A methionine flanked by glycines lies in the helical stretch at the C-terminal end of this target, offering a flexible, greasy side chain with little beside it. The protein is a DUF2007 domain-containing protein from Thermoplasmata, possibly just one domain of it.

Target sequence: MVYAIFRIEPSNAAKINDVLKDELANRQSVLTRDAGSLGMDGNALYFKVEGSEQGVERAAEILKENGGGVKMPESEAAAINRKIIEEEENAADGMGMIFG

The starting binder was a 125-residue nanobody, numbered here straight along the chain: QVQLVESGGGSVQAGGSLRLSCAASGNIRLFKFMGWFRQGPGKEREGVASILISRDRTYYTDSVKGRFTISQDNAKNTIYLQMNSLKPEDTAMYFCAGLDNYGPSAGGPEGFAYWGRGTQVTVSS

Predicted starting complex, target first:
Amino acid sequence: MVYAIFRIEPSNAAKINDVLKDELANRQSVLTRDAGSLGMDGNALYFKVEGSEQGVERAAEILKENGGGVKMPESEAAAINRKIIEEEENAADGMGMIFG
Amino acid sequence: QVQLVESGGGSVQAGGSLRLSCAASGNIRLFKFMGWFRQGPGKEREGVASILISRDRTYYTDSVKGRFTISQDNAKNTIYLQMNSLKPEDTAMYFCAGLDNYGPSAGGPEGFAYWGRGTQVTVSS
């Protein structure tokens, strides 16, 4: 499995919907986080797509064509992905406390 | 606005099985968690099972572990609850719920903002 992270300006947030409408790209795991939720400065949105190489590439094509966001370089994407994983694990810990 | 619709409820004798479905009108990958809650007669609503959509990780309340299985089918925008070895105490209205995957999340049941209308499960002895 592979992933990509896209930086999305808030004014372009609606353009993520083109990814969610596409039959290939919408089969991938997707999430959106704002900069504040990741402990980062600024007001950008970070859109993560994870799944097959073909599906992740399709999401990138859509966002490039519609001008919705910029694919982040690997090192910057990895740093943001670590923050996303930490946030998910914190949410999962809360869910585990409630559901056992 | 995403809508959640449950189906598959009904009456069954103790020891039997039922499979609940929850169809979403939109892409379930927009949810961080989806789950099943239930409310029995005269009781408060309680969590039954939940799933972290992005990782396919599942969580269960102790009373259903080993008997119930939550799963997802992303292509159909549906989650399921397979309920085996049903007991009379499983009698309840079962609700499908979603916790959206946008912005920060408290990671608790109070964050579930999307709810179905419920489907009744009745287990007779």

Every structure and outcome below was computed, with binding judged from predicted interfaces and never measured.

The first mutant combined K32->L + Y102->F + P109->I, in CDR1 and CDR3. The old residues had no contacts to assign, since the starting design could not be placed reliably. Per the model, the trio probably boosted affinity. L32 grazed target R33, E88 and A91, F102 rested on target T32, and I109 on target I98. Greasier side chains may have helped the binder settle, though no swap was tested alone. This became the current lead.

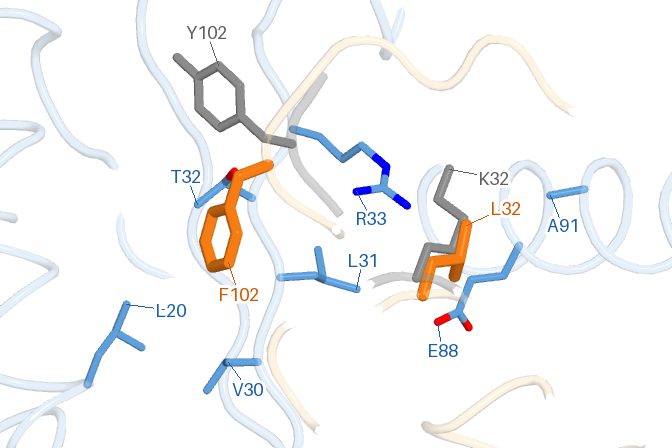
Y102->F and K32->L near target T32, R33, E88 and A91, with old side chains gray, new ones orange and target residues blue. Here and below, any dashes link polar atoms that lie close in one sampled model; some don't hold up in repeat predictions, and the text doesn't count them.

Next came L30->Y, at a CDR1 leucine that brushed target L20 and V30. Put simply, the binder was predicted to stick less tightly. It had no dependable pose, perhaps because a larger ring bearing a hydroxyl suited that nonpolar spot poorly.

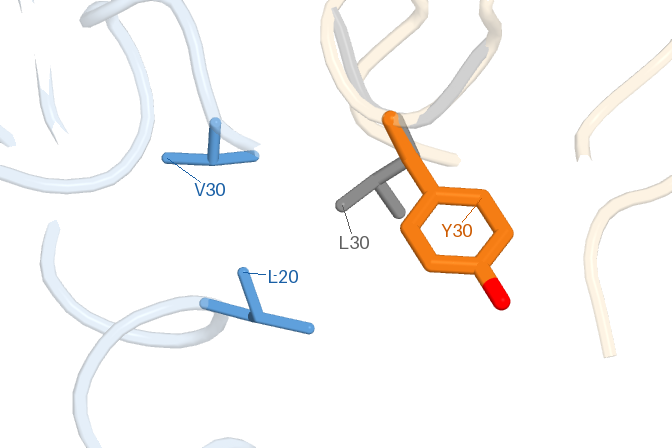
L30->Y laid onto the earlier design's pose, with target L20 and V30.

L52->E changed a CDR2 leucine in light contact with target A92. With it applied, binding was expected to weaken. The model found no convincing placement, and a carboxylate would plausibly be unwelcome beside an alanine and near the acidic target E88.

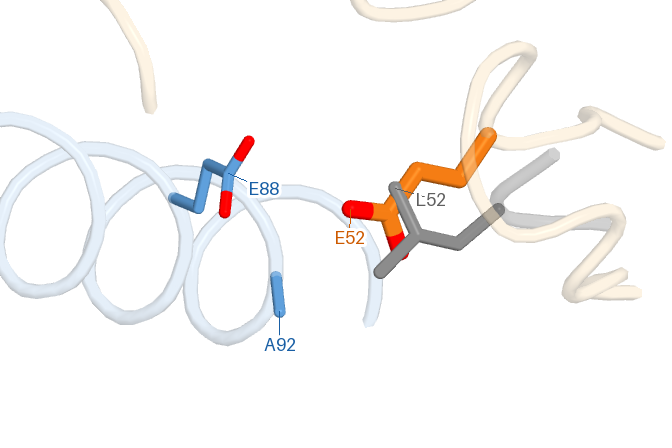
L52->E with target E88 and A92.

S50->R + R55->G + N101->H altered CDR2 and CDR3. S50 had sat against target M95 and F99, while R55 formed a salt bridge with target E88, close to the like-charged K48. N101 had packed on target L31 and made hydrogen bonds involving backbone along V30, T32 and R33. The modeled complex suggested much looser binding than the current lead's. No clear pose survived; crowding at 50, the lost salt bridge or disturbed strand contacts could each have been responsible.

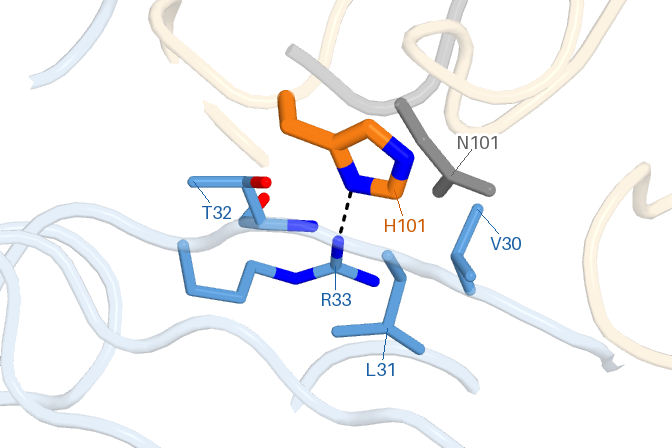
N101->H with target V30, L31, T32 and R33.

Y59->L + I109->V + F112->N followed. In CDR2, Y59 had covered target A92, M95, G96 and F99; in CDR3, I109 met target I98 and F112 met M95. The predicted effect was lower affinity, and the docking became uncertain. All three swaps removed nonpolar surface facing the helix, a likely cost that could not be divided among them.

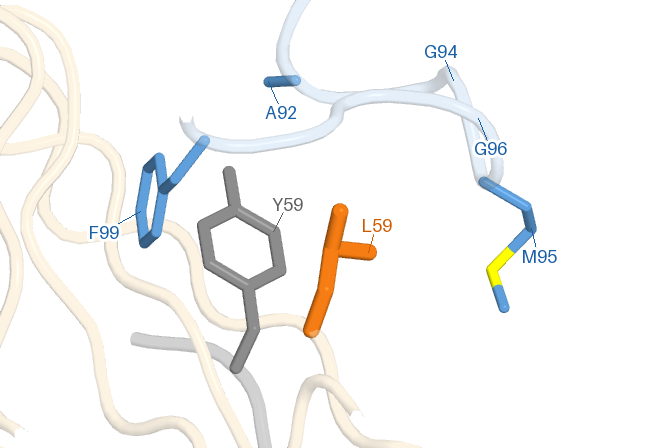
Y59->L with target A92, G94, M95, G96 and F99.

Then there was F33->G, removing a CDR1 ring that leaned on target A91 and M95. In the prediction it helped binding. G33 only skimmed M95, but binder R29 now packed on target V30 and hydrogen-bonded to the backbone of target N26 and Q28. Binder N27 lost its bond to N26, and binder N101 its packing on L31 and backbone pairing with T32. I suspect that losing the ring, or gaining flexibility, let the loops reseat. This mutant became the current lead.

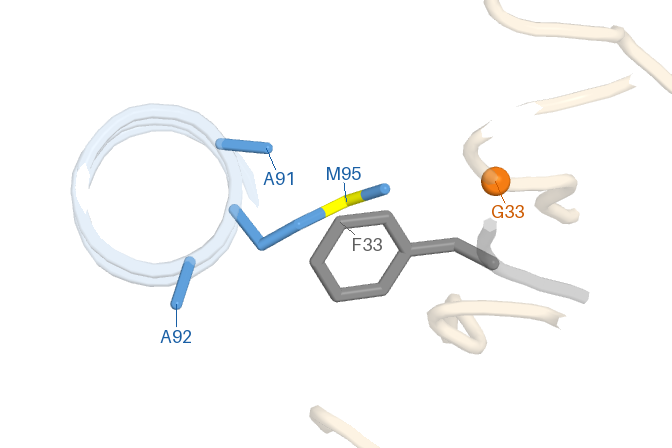
F33->G with target A91, A92 and M95.

S50->M lengthened the small CDR2 residue lying against target M95 and F99. Per the model, it probably lowered affinity sharply. The binder no longer docked reliably, suggesting that those target side chains already filled the available room.

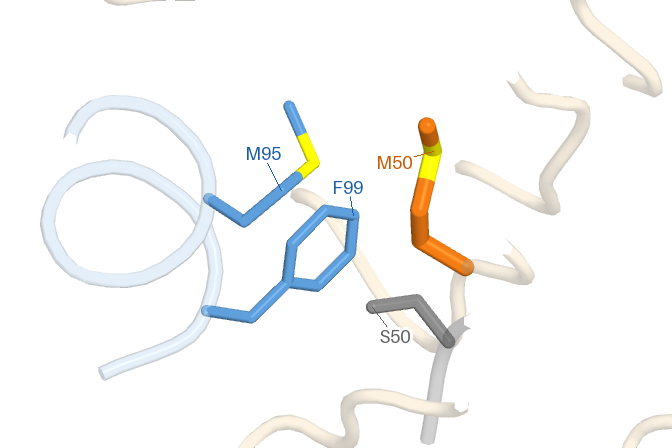
S50->M with target M95 and F99.

L52->F replaced a leucine that by now packed on target A92 and M95. Put simply, the modeled binder stuck less tightly. F52 kept both contacts and added target A91, so the contacts alone did not explain the decline. Perhaps the rigid ring fitted the helix less comfortably.

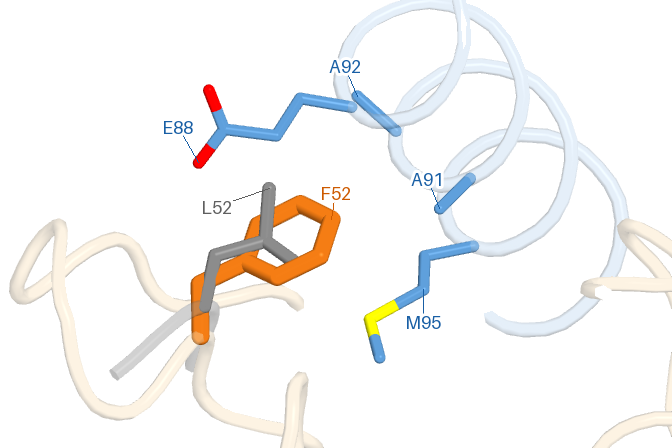
L52->F with target E88, A91, A92 and M95.

F112->L changed the CDR3 ring then resting on target F99. With this swap, binding was expected to weaken greatly. No trustworthy pose remained. Leucine is still hydrophobic, so the position seemed to need the reach or flat face of phenylalanine.

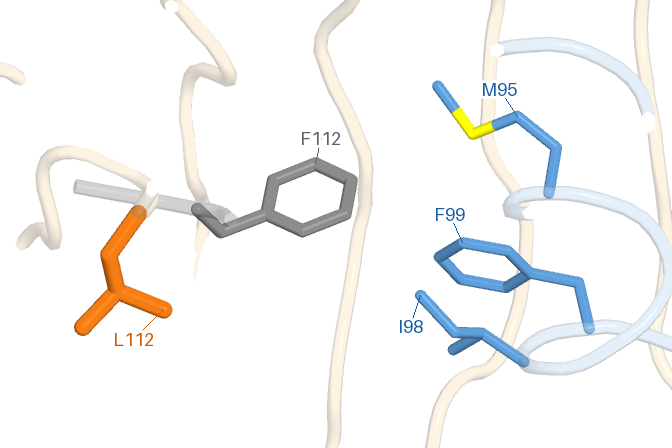
F112->L laid onto the earlier design's pose, with target M95, I98 and F99.

S50->F put a ring in place of the serine facing target M95 and F99. The calculation suggested looser binding than the current lead's. Again the binder could not be placed with confidence. As with methionine, bulk was the likely problem, however well the chemistry matched.

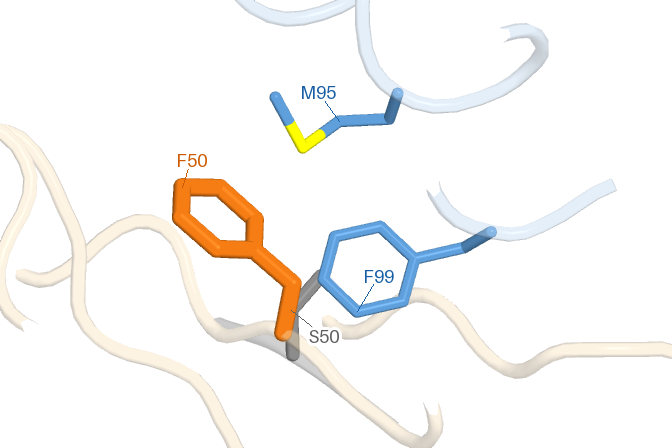
S50->F with target M95 and F99.

L52->Y + R57->G + F112->Q came next. L52 had packed on target A92 and M95, R57 in CDR2 had just reached A92, and F112 had lain on target F99. The predicted result was far lower affinity, with no settled pose. A ring at 52 and loss of the ring at 112 had each been unfavorable alone, so either might have contributed; the part played by R57 stayed unknown.

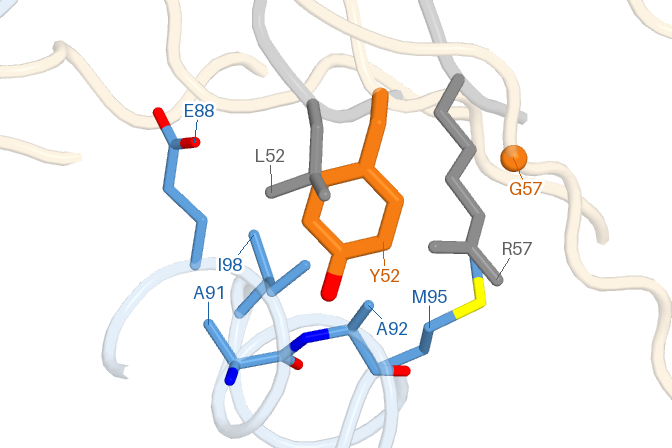
L52->Y and R57->G with target E88, A91, A92, M95 and I98.

Consider R29->N, in CDR1. The arginine had packed on target N26, R27 and V30 and hydrogen-bonded to the backbone of N26 and Q28. In the model, the swap helped binding. N29 kept V30 and bonded to target T32, both backbone to backbone and through a further hydrogen bond. Binder N27 gained a bond to target N17, and binder L30 left target L20 for T32 and a backbone bond to R33. Binder Y59 lost target A92, and binder N101 its bond to R33. The shorter side chain apparently let CDR1 lie along the target strand, and this became the current lead.

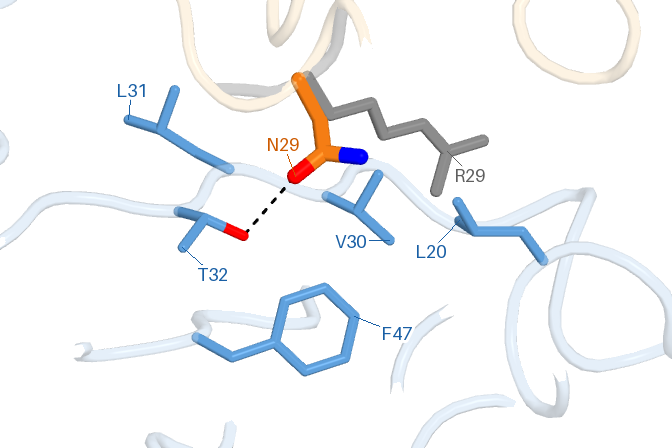
R29->N, with the old binder laid onto the new pose, beside target L20, V30, L31, T32 and F47.

L32->Y enlarged the CDR1 leucine sitting among target R33, E87 and A91. Per the model, it probably lowered affinity a great deal. A reliable pose was lost, plausibly because tyrosine was too large for this gap between strand and helix.

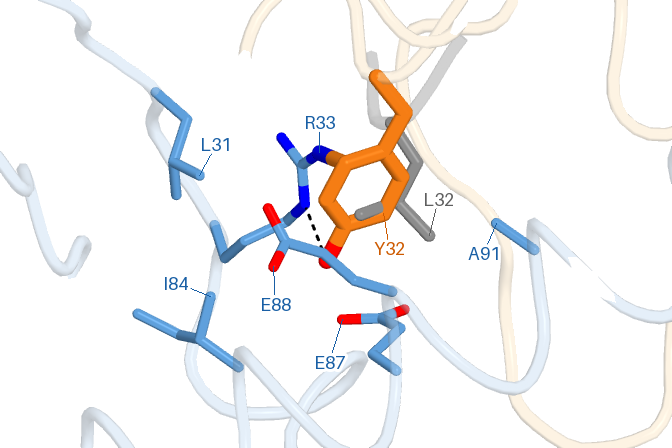
L32->Y with target L31, R33, I84, E87, E88 and A91.

L30->F altered a leucine that now packed on target T32 and bonded through its backbone to R33. Put simply, the binder was predicted to stick more tightly. F30 kept both contacts and reached target L45, while binder L32 picked up target L31. The ring probably filled out a nonpolar patch. Tyrosine had fared differently, but it carried a hydroxyl and was tried before CDR1 moved. The F30 mutant became the current lead.

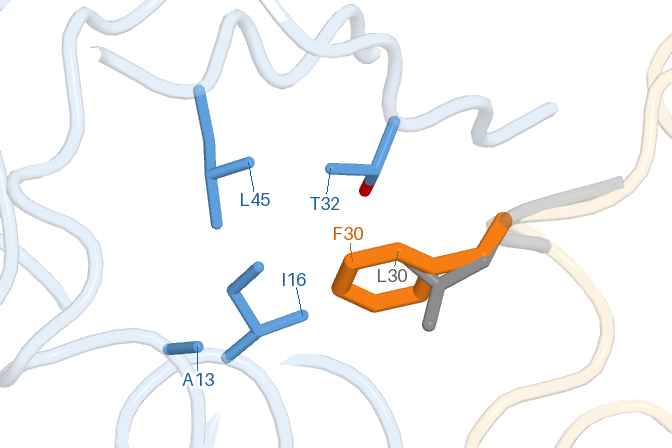
L30->F with target A13, I16, T32 and L45.

N29->T + A106->S + F112->L touched CDR1 and CDR3. N29 had held target V30 and T32, A106 had grazed target G94, and F112 now packed on target M95, I98 and F99. With these applied, binding was expected to weaken markedly, and no credible pose emerged. F112->L had been costly alone in an earlier lead and might have sufficed, though a branched threonine could also have upset the strand pairing.

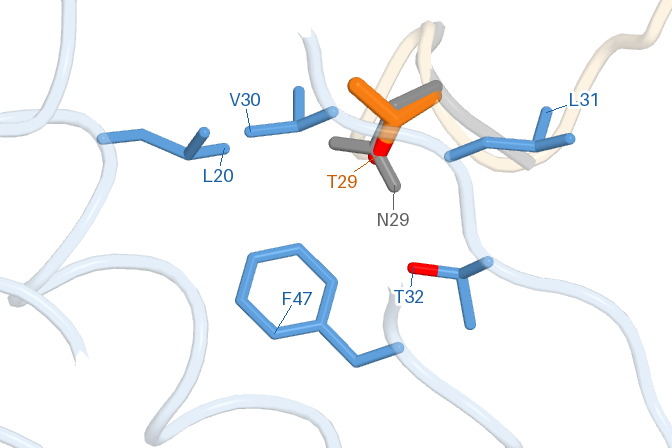
N29->T laid onto the earlier design's pose, with target L20, V30, L31, T32 and F47.

A106->S was then tried alone, at the alanine that skimmed target G94. The modeled complex suggested essentially unchanged binding, and the current lead was kept. S106 made no lasting target contact, so the position looked peripheral and was unlikely to explain the preceding mutant's decline.

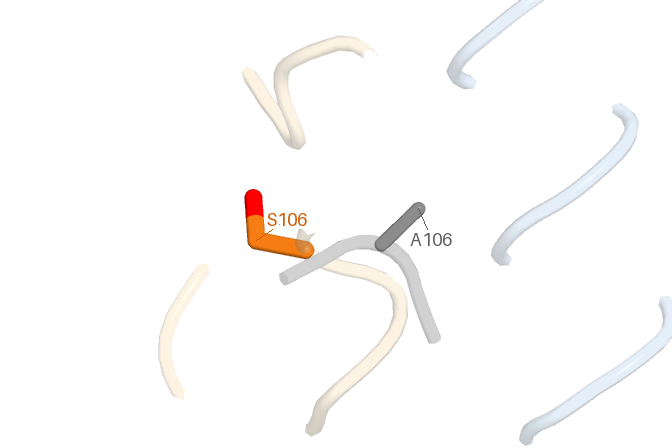
A106->S, with no target residue close enough to be drawn.

S54->G stripped a CDR2 serine that packed on target L31, hydrogen-bonded to target E88 and made a backbone bond to target S29. The predicted effect was a large fall in affinity. G54 retained only the S29 bond. Binder F30 and D100 lost their backbone bonds to target R33, and binder L32 lost L31, although binder N29 gained a bond to R33 and N101 reached target S37. The little hydroxyl side chain had probably been bracing the binder across strand and helix.

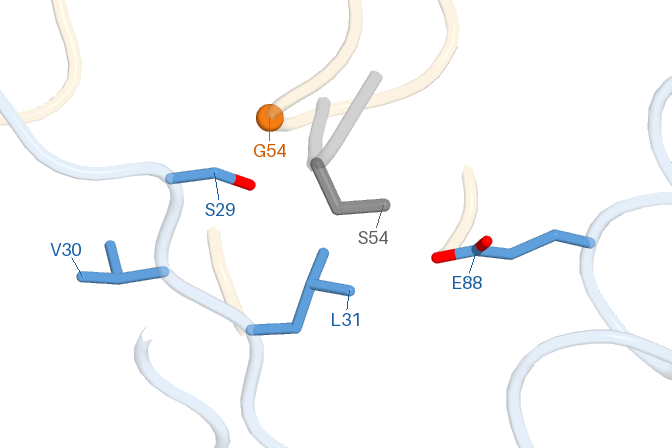
S54->G with target S29, V30, L31 and E88.

Consider also L32->Q, at the leucine now packed on target L31, R33, E87 and A91. In the prediction it hurt binding badly. The pose shifted, leaving Q32 only brushing target R33, E88 and A91. Binder N27 and N29 turned toward target N26, giving up the bond to N17, the packing on V30 and the backbone pairing with T32. Taken with tyrosine, this suggested a need for a compact nonpolar side chain, despite the charged surroundings.

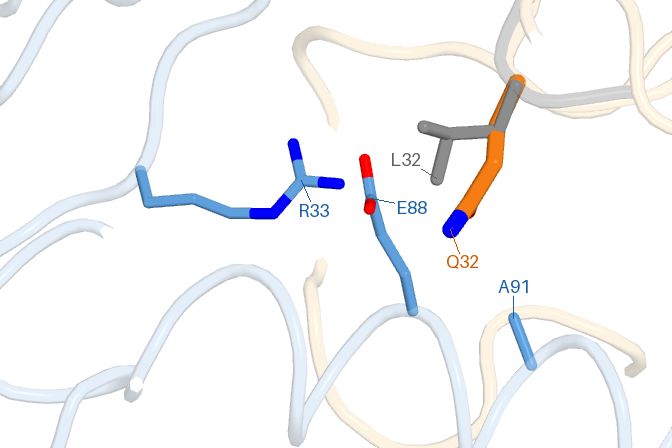
L32->Q, with the old binder laid onto the new pose, beside target R33, E88 and A91.

The best design overall was the F30 mutant, carrying R29->N + L30->F + K32->L + F33->G + Y102->F + P109->I. Its predicted binding was far better than the start's, though the interface was modeled with only moderate confidence.

Final sequence: QVQLVESGGGSVQAGGSLRLSCAASGNINFFLGMGWFRQGPGKEREGVASILISRDRTYYTDSVKGRFTISQDNAKNTIYLQMNSLKPEDTAMYFCAGLDNFGPSAGGIEGFAYWGRGTQVTVSS

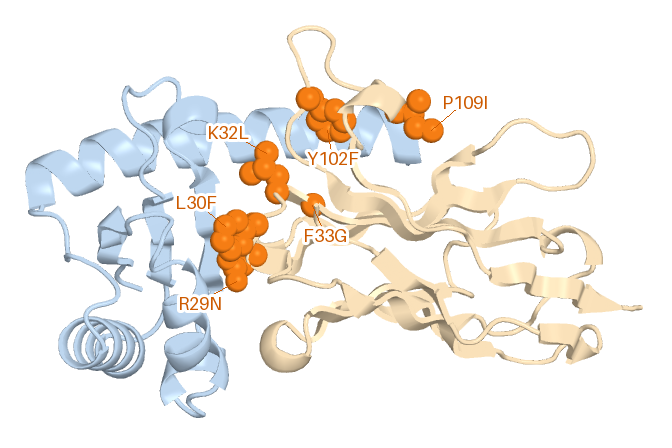
The whole final complex, with the target pale blue, the binder pale orange and side chains that differ from the start as orange spheres.

The predictions favored a binder that covered the target's hydrophobic helix and paired with its strand. On the helix, target A91, M95, I98 and F99 were met by binder L52, Y59, F102, F112 and framework F37, with framework T61 bonding to the F99 backbone. Phenylalanine was preferred at 112, leucine at 52, and small residues at 33 and 50. I109, though carried along, was not among the final contacts.

Along the target strand from S29 to R33, the model favored a short polar N29 bonding to target T32, a nonpolar F30 ring reaching target L45, and a compact L32 between strand and helix. Binder S54 tied the strand to target E88, while binder R55 formed salt bridges with target E50 and E88, and binder D100 with target R33, although those bridges were never tested in isolation. The swaps to avoid, by these predictions, were bulk at 50, a ring or an acid at 52, tyrosine or glutamine at 32, and loss of either the ring at 112 or the serine side chain at 54.